Scientist: What surface does this nanobody cover on its target, an S1 motif domain-containing protein from Bacteroidota?

The target sequence is MDLQVGDKVKLIIERETPLGYNVLIEGEIEGLLYRSDVFSEMEEGMEGIGFIKNIREDGKIDVSLRPQGYLNVIDHDANIVLESLRESPDGYLLVTDKSAPETIRAQFNMSKKSYKKALGNLYKEKLINITSDRIELIN

The starting nanobody is QLQLVESGGGLVQAGGSMRLSCAASGSIIGLEMGWHRQAPGKQRELVAAIGNTRTRYDDSVKGRFTISRDNTKNTVYLQMNSLKVEDTAVYYCARIISTPFVAFYYWGQGTQVTVSS

Folding the sequences together gives this model.
Amino acid sequence: MDLQVGDKVKLIIERETPLGYNVLIEGEIEGLLYRSDVFSEMEEGMEGIGFIKNIREDGKIDVSLRPQGYLNVIDHDANIVLESLRESPDGYLLVTDKSAPETIRAQFNMSKKSYKKALGNLYKEKLINITSDRIELIN
Amino acid sequence: QLQLVESGGGLVQAGGSMRLSCAASGSIIGLEMGWHRQAPGKQRELVAAIGNTRTRYDDSVKGRFTISRDNTKNTVYLQMNSLKVEDTAVYYCARIISTPFVAFYYWGQGTQVTVSS
Repeated sequence: MDLQVGDKVKLIIERETPLGYNVLIEGEIEGLLYRSDVFSEMEEGMEGIGFIKNIREDGKIDVSLRPQGYLNVIDHDANIVLESLRESPDGYLLVTDKSAPETIRAQFNMSKKSYKKALGNLYKEKLINITSDRIELIN
Repeated sequence: QLQLVESGGGLVQAGGSMRLSCAASGSIIGLEMGWHRQAPGKQRELVAAIGNTRTRYDDSVKGRFTISRDNTKNTVYLQMNSLKVEDTAVYYCARIISTPFVAFYYWGQGTQVTVSS
């Protein structure tokens, strides 16, 4: 199996350790998901997609839940907005970069400046569309 | 470790209805849960998901399928109406953990749903 840094791979979460989580990569290769690279507690047996972060000289592999290199291009605030869109039943929200600061703070606990930056990030990465009255997931 | 056991699958005529159940071995309060399906030779795809207050549906089932939960019974349901032959698949219950970039799943064993013409 030829793995390269940045490759999108299937992960199975295994034993939690002081450093994070042991994982099984593509059902075959042991790897490490550092605690600093997760956003929430993971559970043994969970499956998902991750990314090759580093391949050590001895063959041990570090993985991340973030795209690597230039593919790791959205920040924390952008992630908050994207998650809110994913939780929306219809895949859109009625809060735009033109919404009042109080509305933005109530919805996302962020400033209007931070919100506009987050939307710009998501739009540049083709993760959302922005219309005059809403933001919405692409796809 | 949360165990998920699906039931309620089987054979059904097109146009018919079927209700799937997913019994969890522990509390599902606060968890995002979902139903996915996998037809032969295809990738597993989301059918419906339910969080605390919100539901999501794949466009192909919207209006025909309803996901619901009973937190006191630790059970998630999928009510499937107006079934079509193309709904034939193995249906998997899942616990879903979403990160900003990817999602992780804990899967049940699956239950077969076969829709005959």

Colleague: It covers a largely hydrophobic patch of strands and loops edged by glutamates, mostly with its CDR3 loop. The structures and binding changes all come from computer prediction, with nothing measured in a lab. Numbering is sequential along each chain, not by an antibody scheme.

Scientist: How does a candidate with the nanobody mutations p.Glu32Arg and p.Phe101Asp fare?

Colleague: Glu32 in CDR1 has no steady partner, while Phe101 in CDR3 rests against target Phe39, Arg66 and Pro67. The pair ranks worse. Asp101 keeps only Pro67, and Arg32 grazes target Pro89, Asp90 and Gly91. The nanobody shifts, bringing its Asn52 and Arg54 to target Asp90, and Arg54 also to Tyr92. Losing the ring may hurt, but the two effects aren't separated.

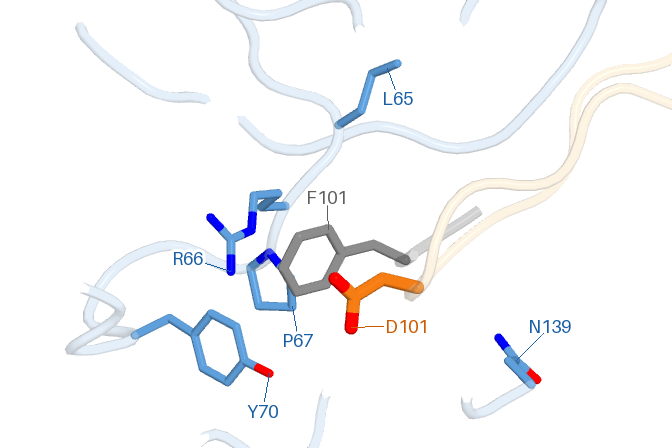
Mutation p.Phe101Asp near target Arg66 and Pro67, with the old binder laid onto the new pose (old side chain gray, new orange, target blue). These views use one predicted model apiece and draw its polar contacts as dashes; the text goes by what most predictions agree on, which may be fewer bonds.

Scientist: What about p.Ser98Asp?

Colleague: Ser98 sits in CDR3 without a lasting target contact. Computed binding is essentially unchanged. Aspartate finds no partner either, which probably explains why.

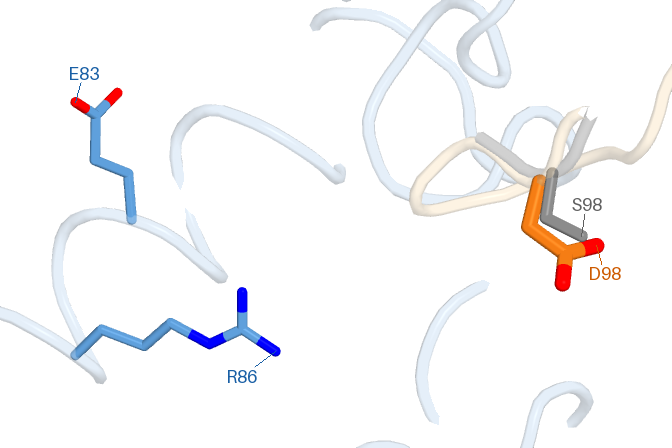
Mutation p.Ser98Asp with target Glu83 and Arg86.

Scientist: What happens with p.Phe101Gly?

Colleague: This removes the ring lying against target Phe39, Arg66 and Pro67. The candidate ranks far lower, and no reliable bound arrangement emerges. Glycine probably costs both packing surface and loop rigidity.

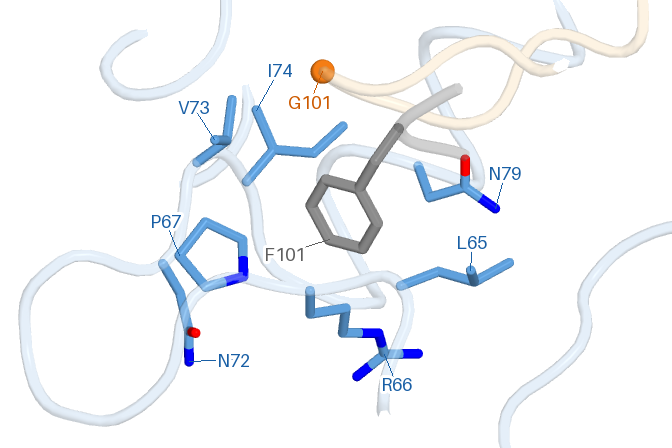
Mutation p.Phe101Gly with target Arg66, Pro67 and Ile74.

Scientist: And p.Phe101Leu?

Colleague: It replaces the same ring, with the same three partners, and is expected to give a weaker binder. Leucine retains only target Pro67. Hydrophobicity alone seems insufficient where a broad, flat ring can span several residues.

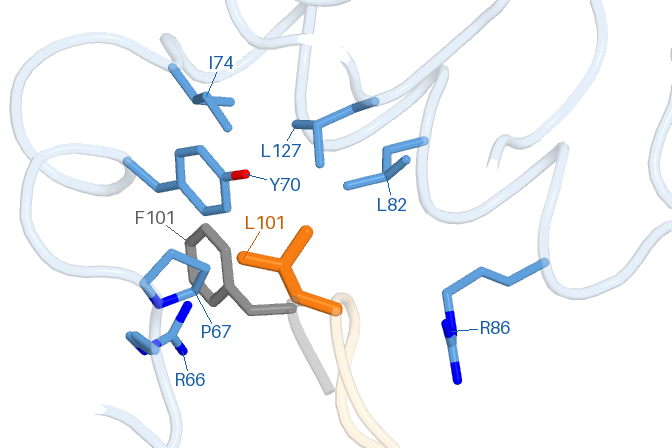
Mutation p.Phe101Leu with target Arg66, Pro67 and Tyr70.

Scientist: What does p.Phe104Asp do?

Colleague: Phe104 in CDR3 nestles among target Leu11, Ile13, Met42, Leu65 and the strand from Met46 to Ile49. Computed binding drops sharply, and the nanobody can't be placed with confidence. Burying a charge in that oily pocket would likely strip away its water with nothing to compensate.

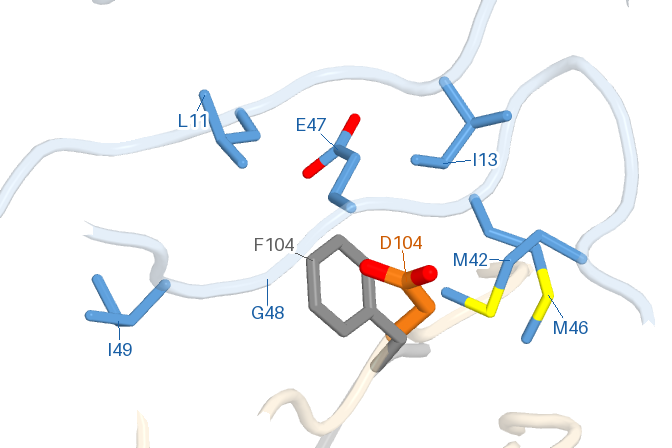
Mutation p.Phe104Asp, laid onto the earlier pose, with target Leu11, Ile13 and Met42.

Scientist: Suppose p.Asn52Gly comes together with p.Phe101Gly?

Colleague: Asn52 in CDR2 holds no steady contact, and Phe101 meets target Phe39, Arg66 and Pro67. This candidate ranks far worse, with no dependable pose. Since p.Phe101Gly does that alone, it could account for the result.

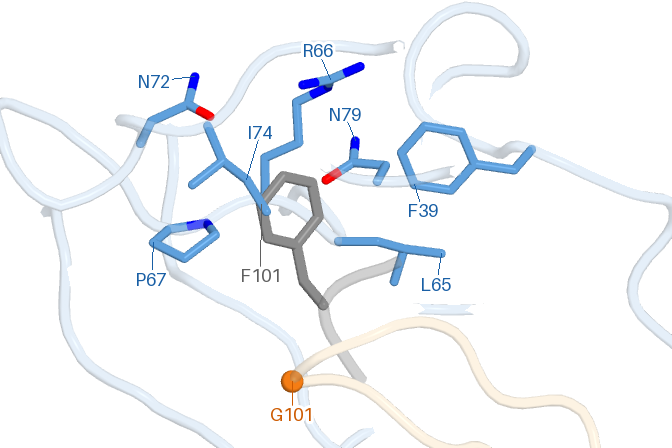
Mutation p.Phe101Gly in the double variant, laid onto the earlier pose, with target Phe39, Arg66 and Pro67.

Scientist: How about p.Val102Phe?

Colleague: Val102 in CDR3 sits against target Ile49, Phe51 and Leu65. The mutation is predicted to destabilize the complex. The ring keeps the first two but trades Leu65 for target Lys8, suggesting it is too large to settle where valine does.

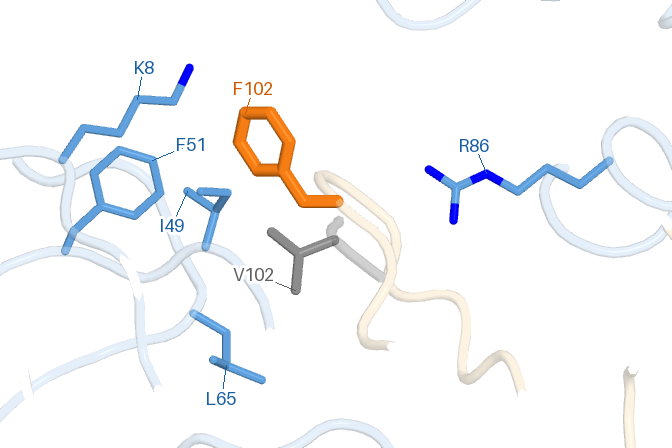
Mutation p.Val102Phe with target Lys8, Ile49, Phe51 and Leu65.

Scientist: What comes of p.Ser98Arg with p.Tyr105Phe?

Colleague: Ser98 has no regular partner, and Tyr105 in CDR3 forms a backbone-to-backbone hydrogen bond with target Glu47. The candidate ranks better and replaces the start as the working design. Phe105 keeps that bond, which needs no hydroxyl, and Arg98 lies against target Arg86. Arginines can stack despite their like charges, which may help, though neither mutation can be credited alone.

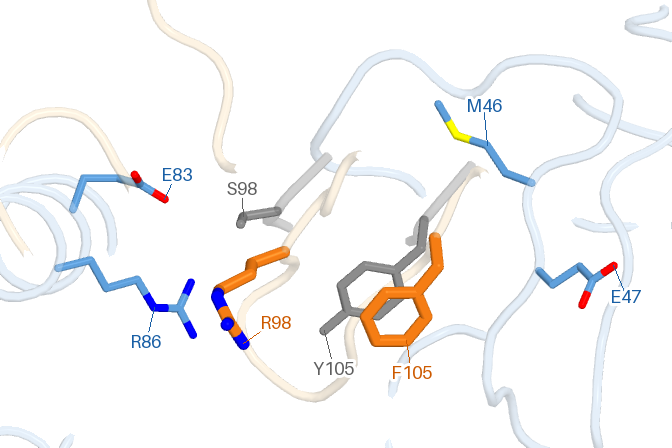
Mutations p.Tyr105Phe and p.Ser98Arg with target Met46, Glu47 and Arg86.

Scientist: On that background, what does p.Thr99Gln do?

Colleague: Thr99 in CDR3 now has a backbone hydrogen bond to target Arg86. Computed binding goes up, so the mutation is carried forward. Gln99 keeps that bond, adds hydrogen bonds to the backbone of target Phe39 and Ser40, and touches Ser40 and Leu65. Its longer side chain probably reaches polar groups that threonine cannot. Elsewhere, nanobody Phe101 gains target Leu127, while nanobody Phe104 and Trp107 lose packing against Ile49 and Glu47, respectively.

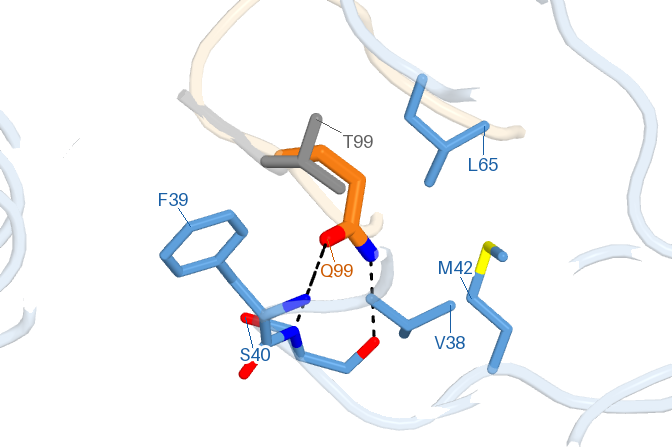
Mutation p.Thr99Gln with target Phe39, Ser40 and Leu65.

Scientist: And p.Gly51Arg?

Colleague: Gly51 in CDR2 makes no consistent contact. The candidate ranks about level with the working design and isn't kept. Arg51 forms salt bridges with target Glu83 and Glu87 and leans on Arg86. However, nanobody Thr53 loses its hydrogen bond to Glu87, and Phe101 leaves target Leu127, so gains and losses may cancel.

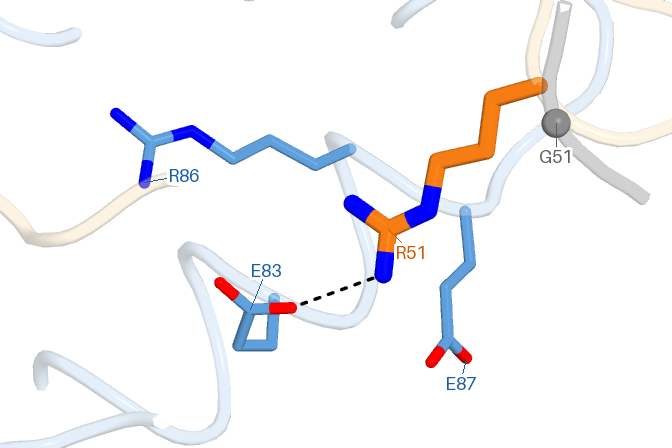
Mutation p.Gly51Arg with target Glu83, Arg86 and Glu87.

Scientist: Where does p.Val102Ala land?

Colleague: It trims the valine touching target Ile49, Phe51 and Leu65, and it ranks lower. Alanine only brushes Ile49 and Leu65, and nanobody Phe101 loses target Pro67. A lone methyl group seems too small to fill the site.

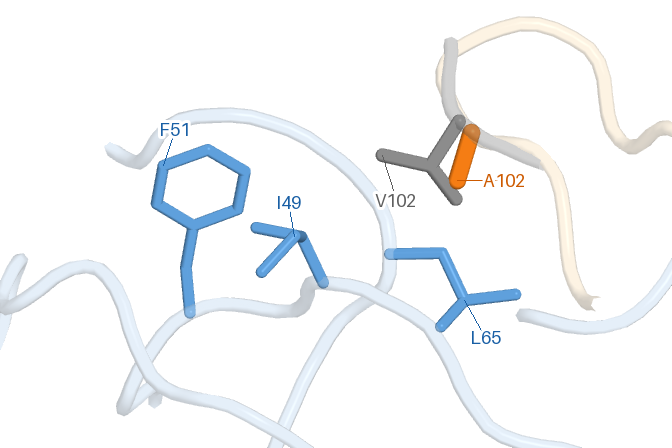
Mutation p.Val102Ala with target Ile49, Phe51 and Leu65.

Scientist: What about p.Phe104Ile combined with p.Phe105Tyr?

Colleague: Phe104 fills the target's hydrophobic pocket, and Phe105 pairs with the backbone of target Glu47. This candidate is expected to be a much weaker binder. Tyr105 keeps the bond, but Ile104 misses target Leu11, Ile13 and Leu65. Nanobody Val102 also loses target Ile49, although nanobody Arg95 and Trp107 gain packing. An underfilled pocket is a plausible cause, but the return to tyrosine could contribute.

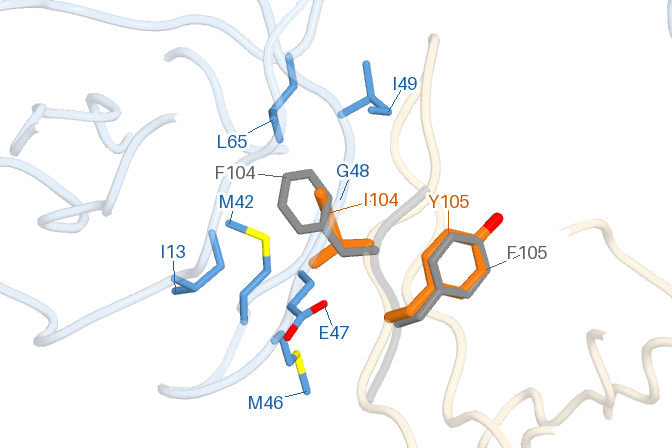
Mutations p.Phe104Ile and p.Phe105Tyr with target Ile13, Met42, Glu47 and Leu65.

Scientist: How does p.Val102Leu compare?

Colleague: Valine bridges target Ile49, Phe51 and Leu65. With leucine, computed binding goes down. Only the Leu65 contact survives, perhaps because leucine branches farther from the backbone and fits this surface less closely.

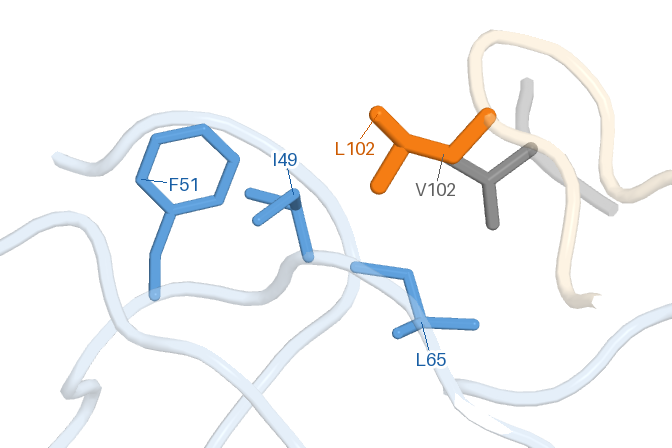
Mutation p.Val102Leu with target Ile49, Phe51 and Leu65.

Scientist: What follows from p.Arg98Phe?

Colleague: Arg98 lies against target Arg86 and has a backbone hydrogen bond to target Ser40. The ranking hardly moves, so arginine stays. Phenylalanine keeps both interactions, suggesting that positive charge isn't essential here. Nanobody Trp107 gains packing on target Glu47, while Pro100 loses its bond to target Arg86 and Phe101 parts from target Leu127.

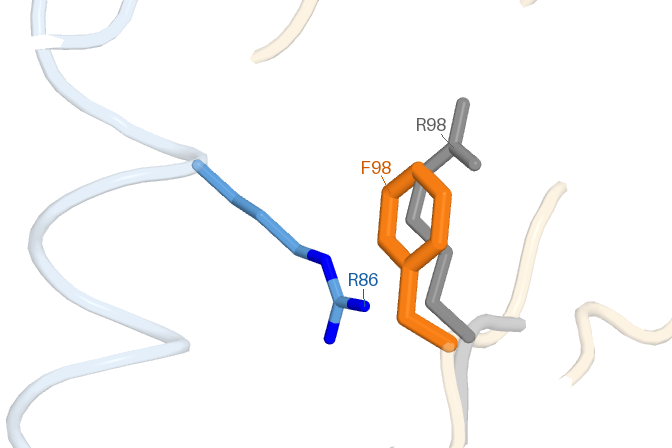
Mutation p.Arg98Phe with target Arg86.

Scientist: And p.Ile97Val?

Colleague: Ile97 in CDR3 contacts target Met42 and Met46. The mutation is predicted to stabilize the complex and joins the working design. Valine touches target Ser40 and Met46, while nanobody Arg95 and Trp107 gain packing on target Met46 and Glu47, respectively. Removing one carbon may let the neighboring residues settle closer.

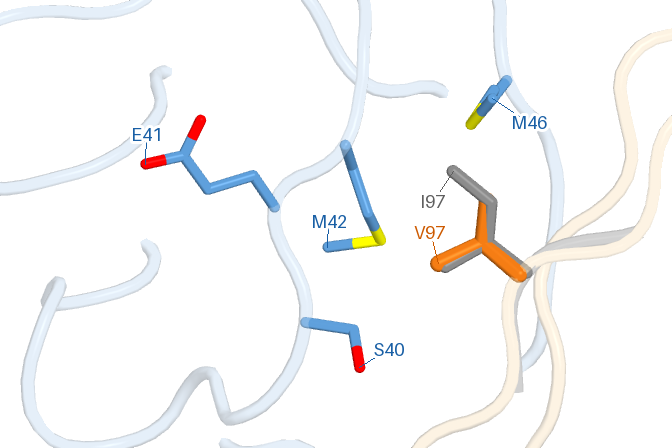
Mutation p.Ile97Val with target Ser40, Met42 and Met46.

Scientist: What is the effect of p.Arg54Ile?

Colleague: Arg54 in CDR2 rests on target Ser88 and Pro89. Computed binding stays about the same, and the mutation isn't adopted. Isoleucine has no steady partner, nanobody Thr53 loses its bond to target Glu87, and Val102 loses target Phe51. The contacts don't explain why this costs so little.

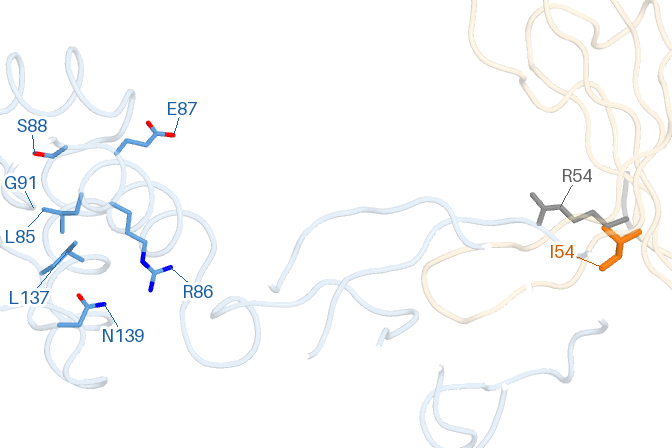
Mutation p.Arg54Ile with target Arg86, Glu87 and Ser88.

Scientist: How does p.Val102Met fare?

Colleague: Valine still meets target Ile49, Phe51 and Leu65. Methionine ranks worse, keeping the first two but missing Leu65. Taken with phenylalanine, alanine and leucine, this suggests that valine's compact, branched shape is what engages all three.

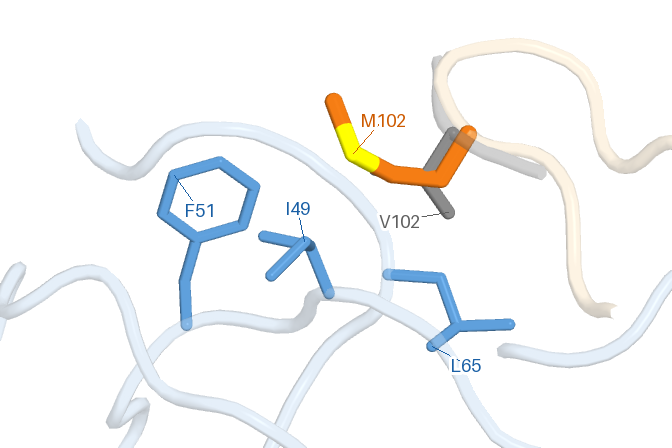
Mutation p.Val102Met with target Ile49, Phe51 and Leu65.

Scientist: What about p.Thr53Ala?

Colleague: Thr53 in CDR2 hydrogen-bonds to the backbone of target Glu87. The candidate ranks about the same, so threonine remains. Alanine makes no lasting contact, and the lost bond probably adds little because water can replace it.

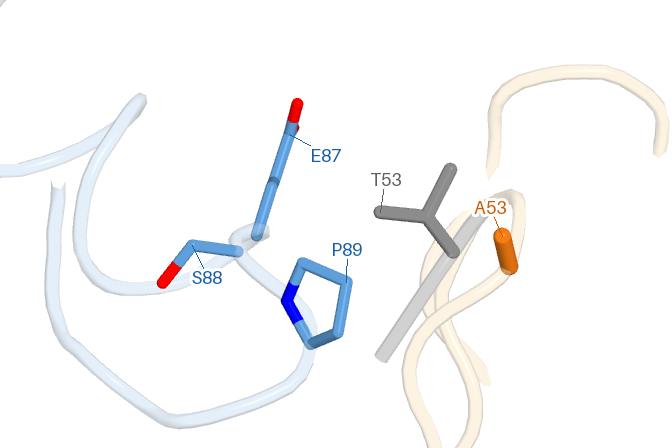
Mutation p.Thr53Ala with target Glu87, Ser88 and Pro89.

Scientist: Which design comes out best overall?

Colleague: The one carrying p.Ile97Val, p.Ser98Arg, p.Thr99Gln and p.Tyr105Phe. It ranks far higher than the start, and its interface is predicted with confidence.

Its sequence is QLQLVESGGGLVQAGGSMRLSCAASGSIIGLEMGWHRQAPGKQRELVAAIGNTRTRYDDSVKGRFTISRDNTKNTVYLQMNSLKVEDTAVYYCARIVRQPFVAFFYWGQGTQVTVSS

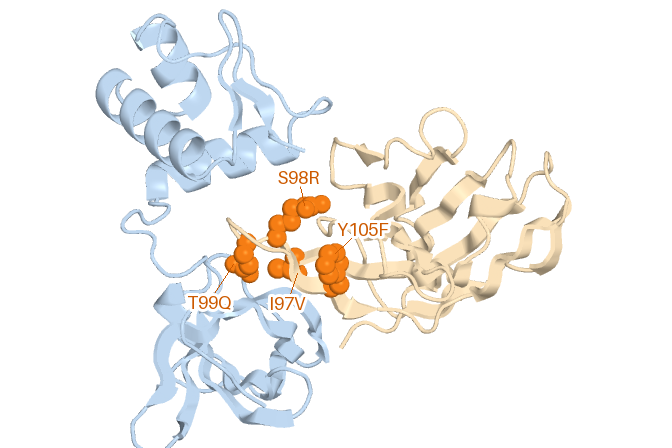
The whole final complex, with the target pale blue, the nanobody pale orange and side chains that differ from the start as orange spheres.

Scientist: So what does this target want from a binder?

Colleague: The predictions favor an interface carried by three hydrophobic CDR3 residues. Phe104 fills the pocket lined by target Leu11, Ile13, Met42, Met46 and Leu65. Phe101 spreads its ring across target Arg66, Pro67, Ile74, Glu125 and Leu127 in the final design. Val102 fits target Ile49, Phe51 and Leu65.

Around that core, they favor a small branched valine at nanobody position 97 and a glutamine at 99 that reaches the target's backbone. Position 98 accepts arginine or phenylalanine. Nanobody Arg95 forms a salt bridge with target Glu43, and Trp107 and the backbone at 105 hydrogen-bond to target Glu47, though no candidate isolates their worth. Single mutations in CDR2 make little difference, even when they add salt bridges.

By these predictions, the things to avoid are giving up the ring at 101 or 104, putting a negative charge in the hydrophobic pocket, and making the side chain at 102 larger or smaller than valine.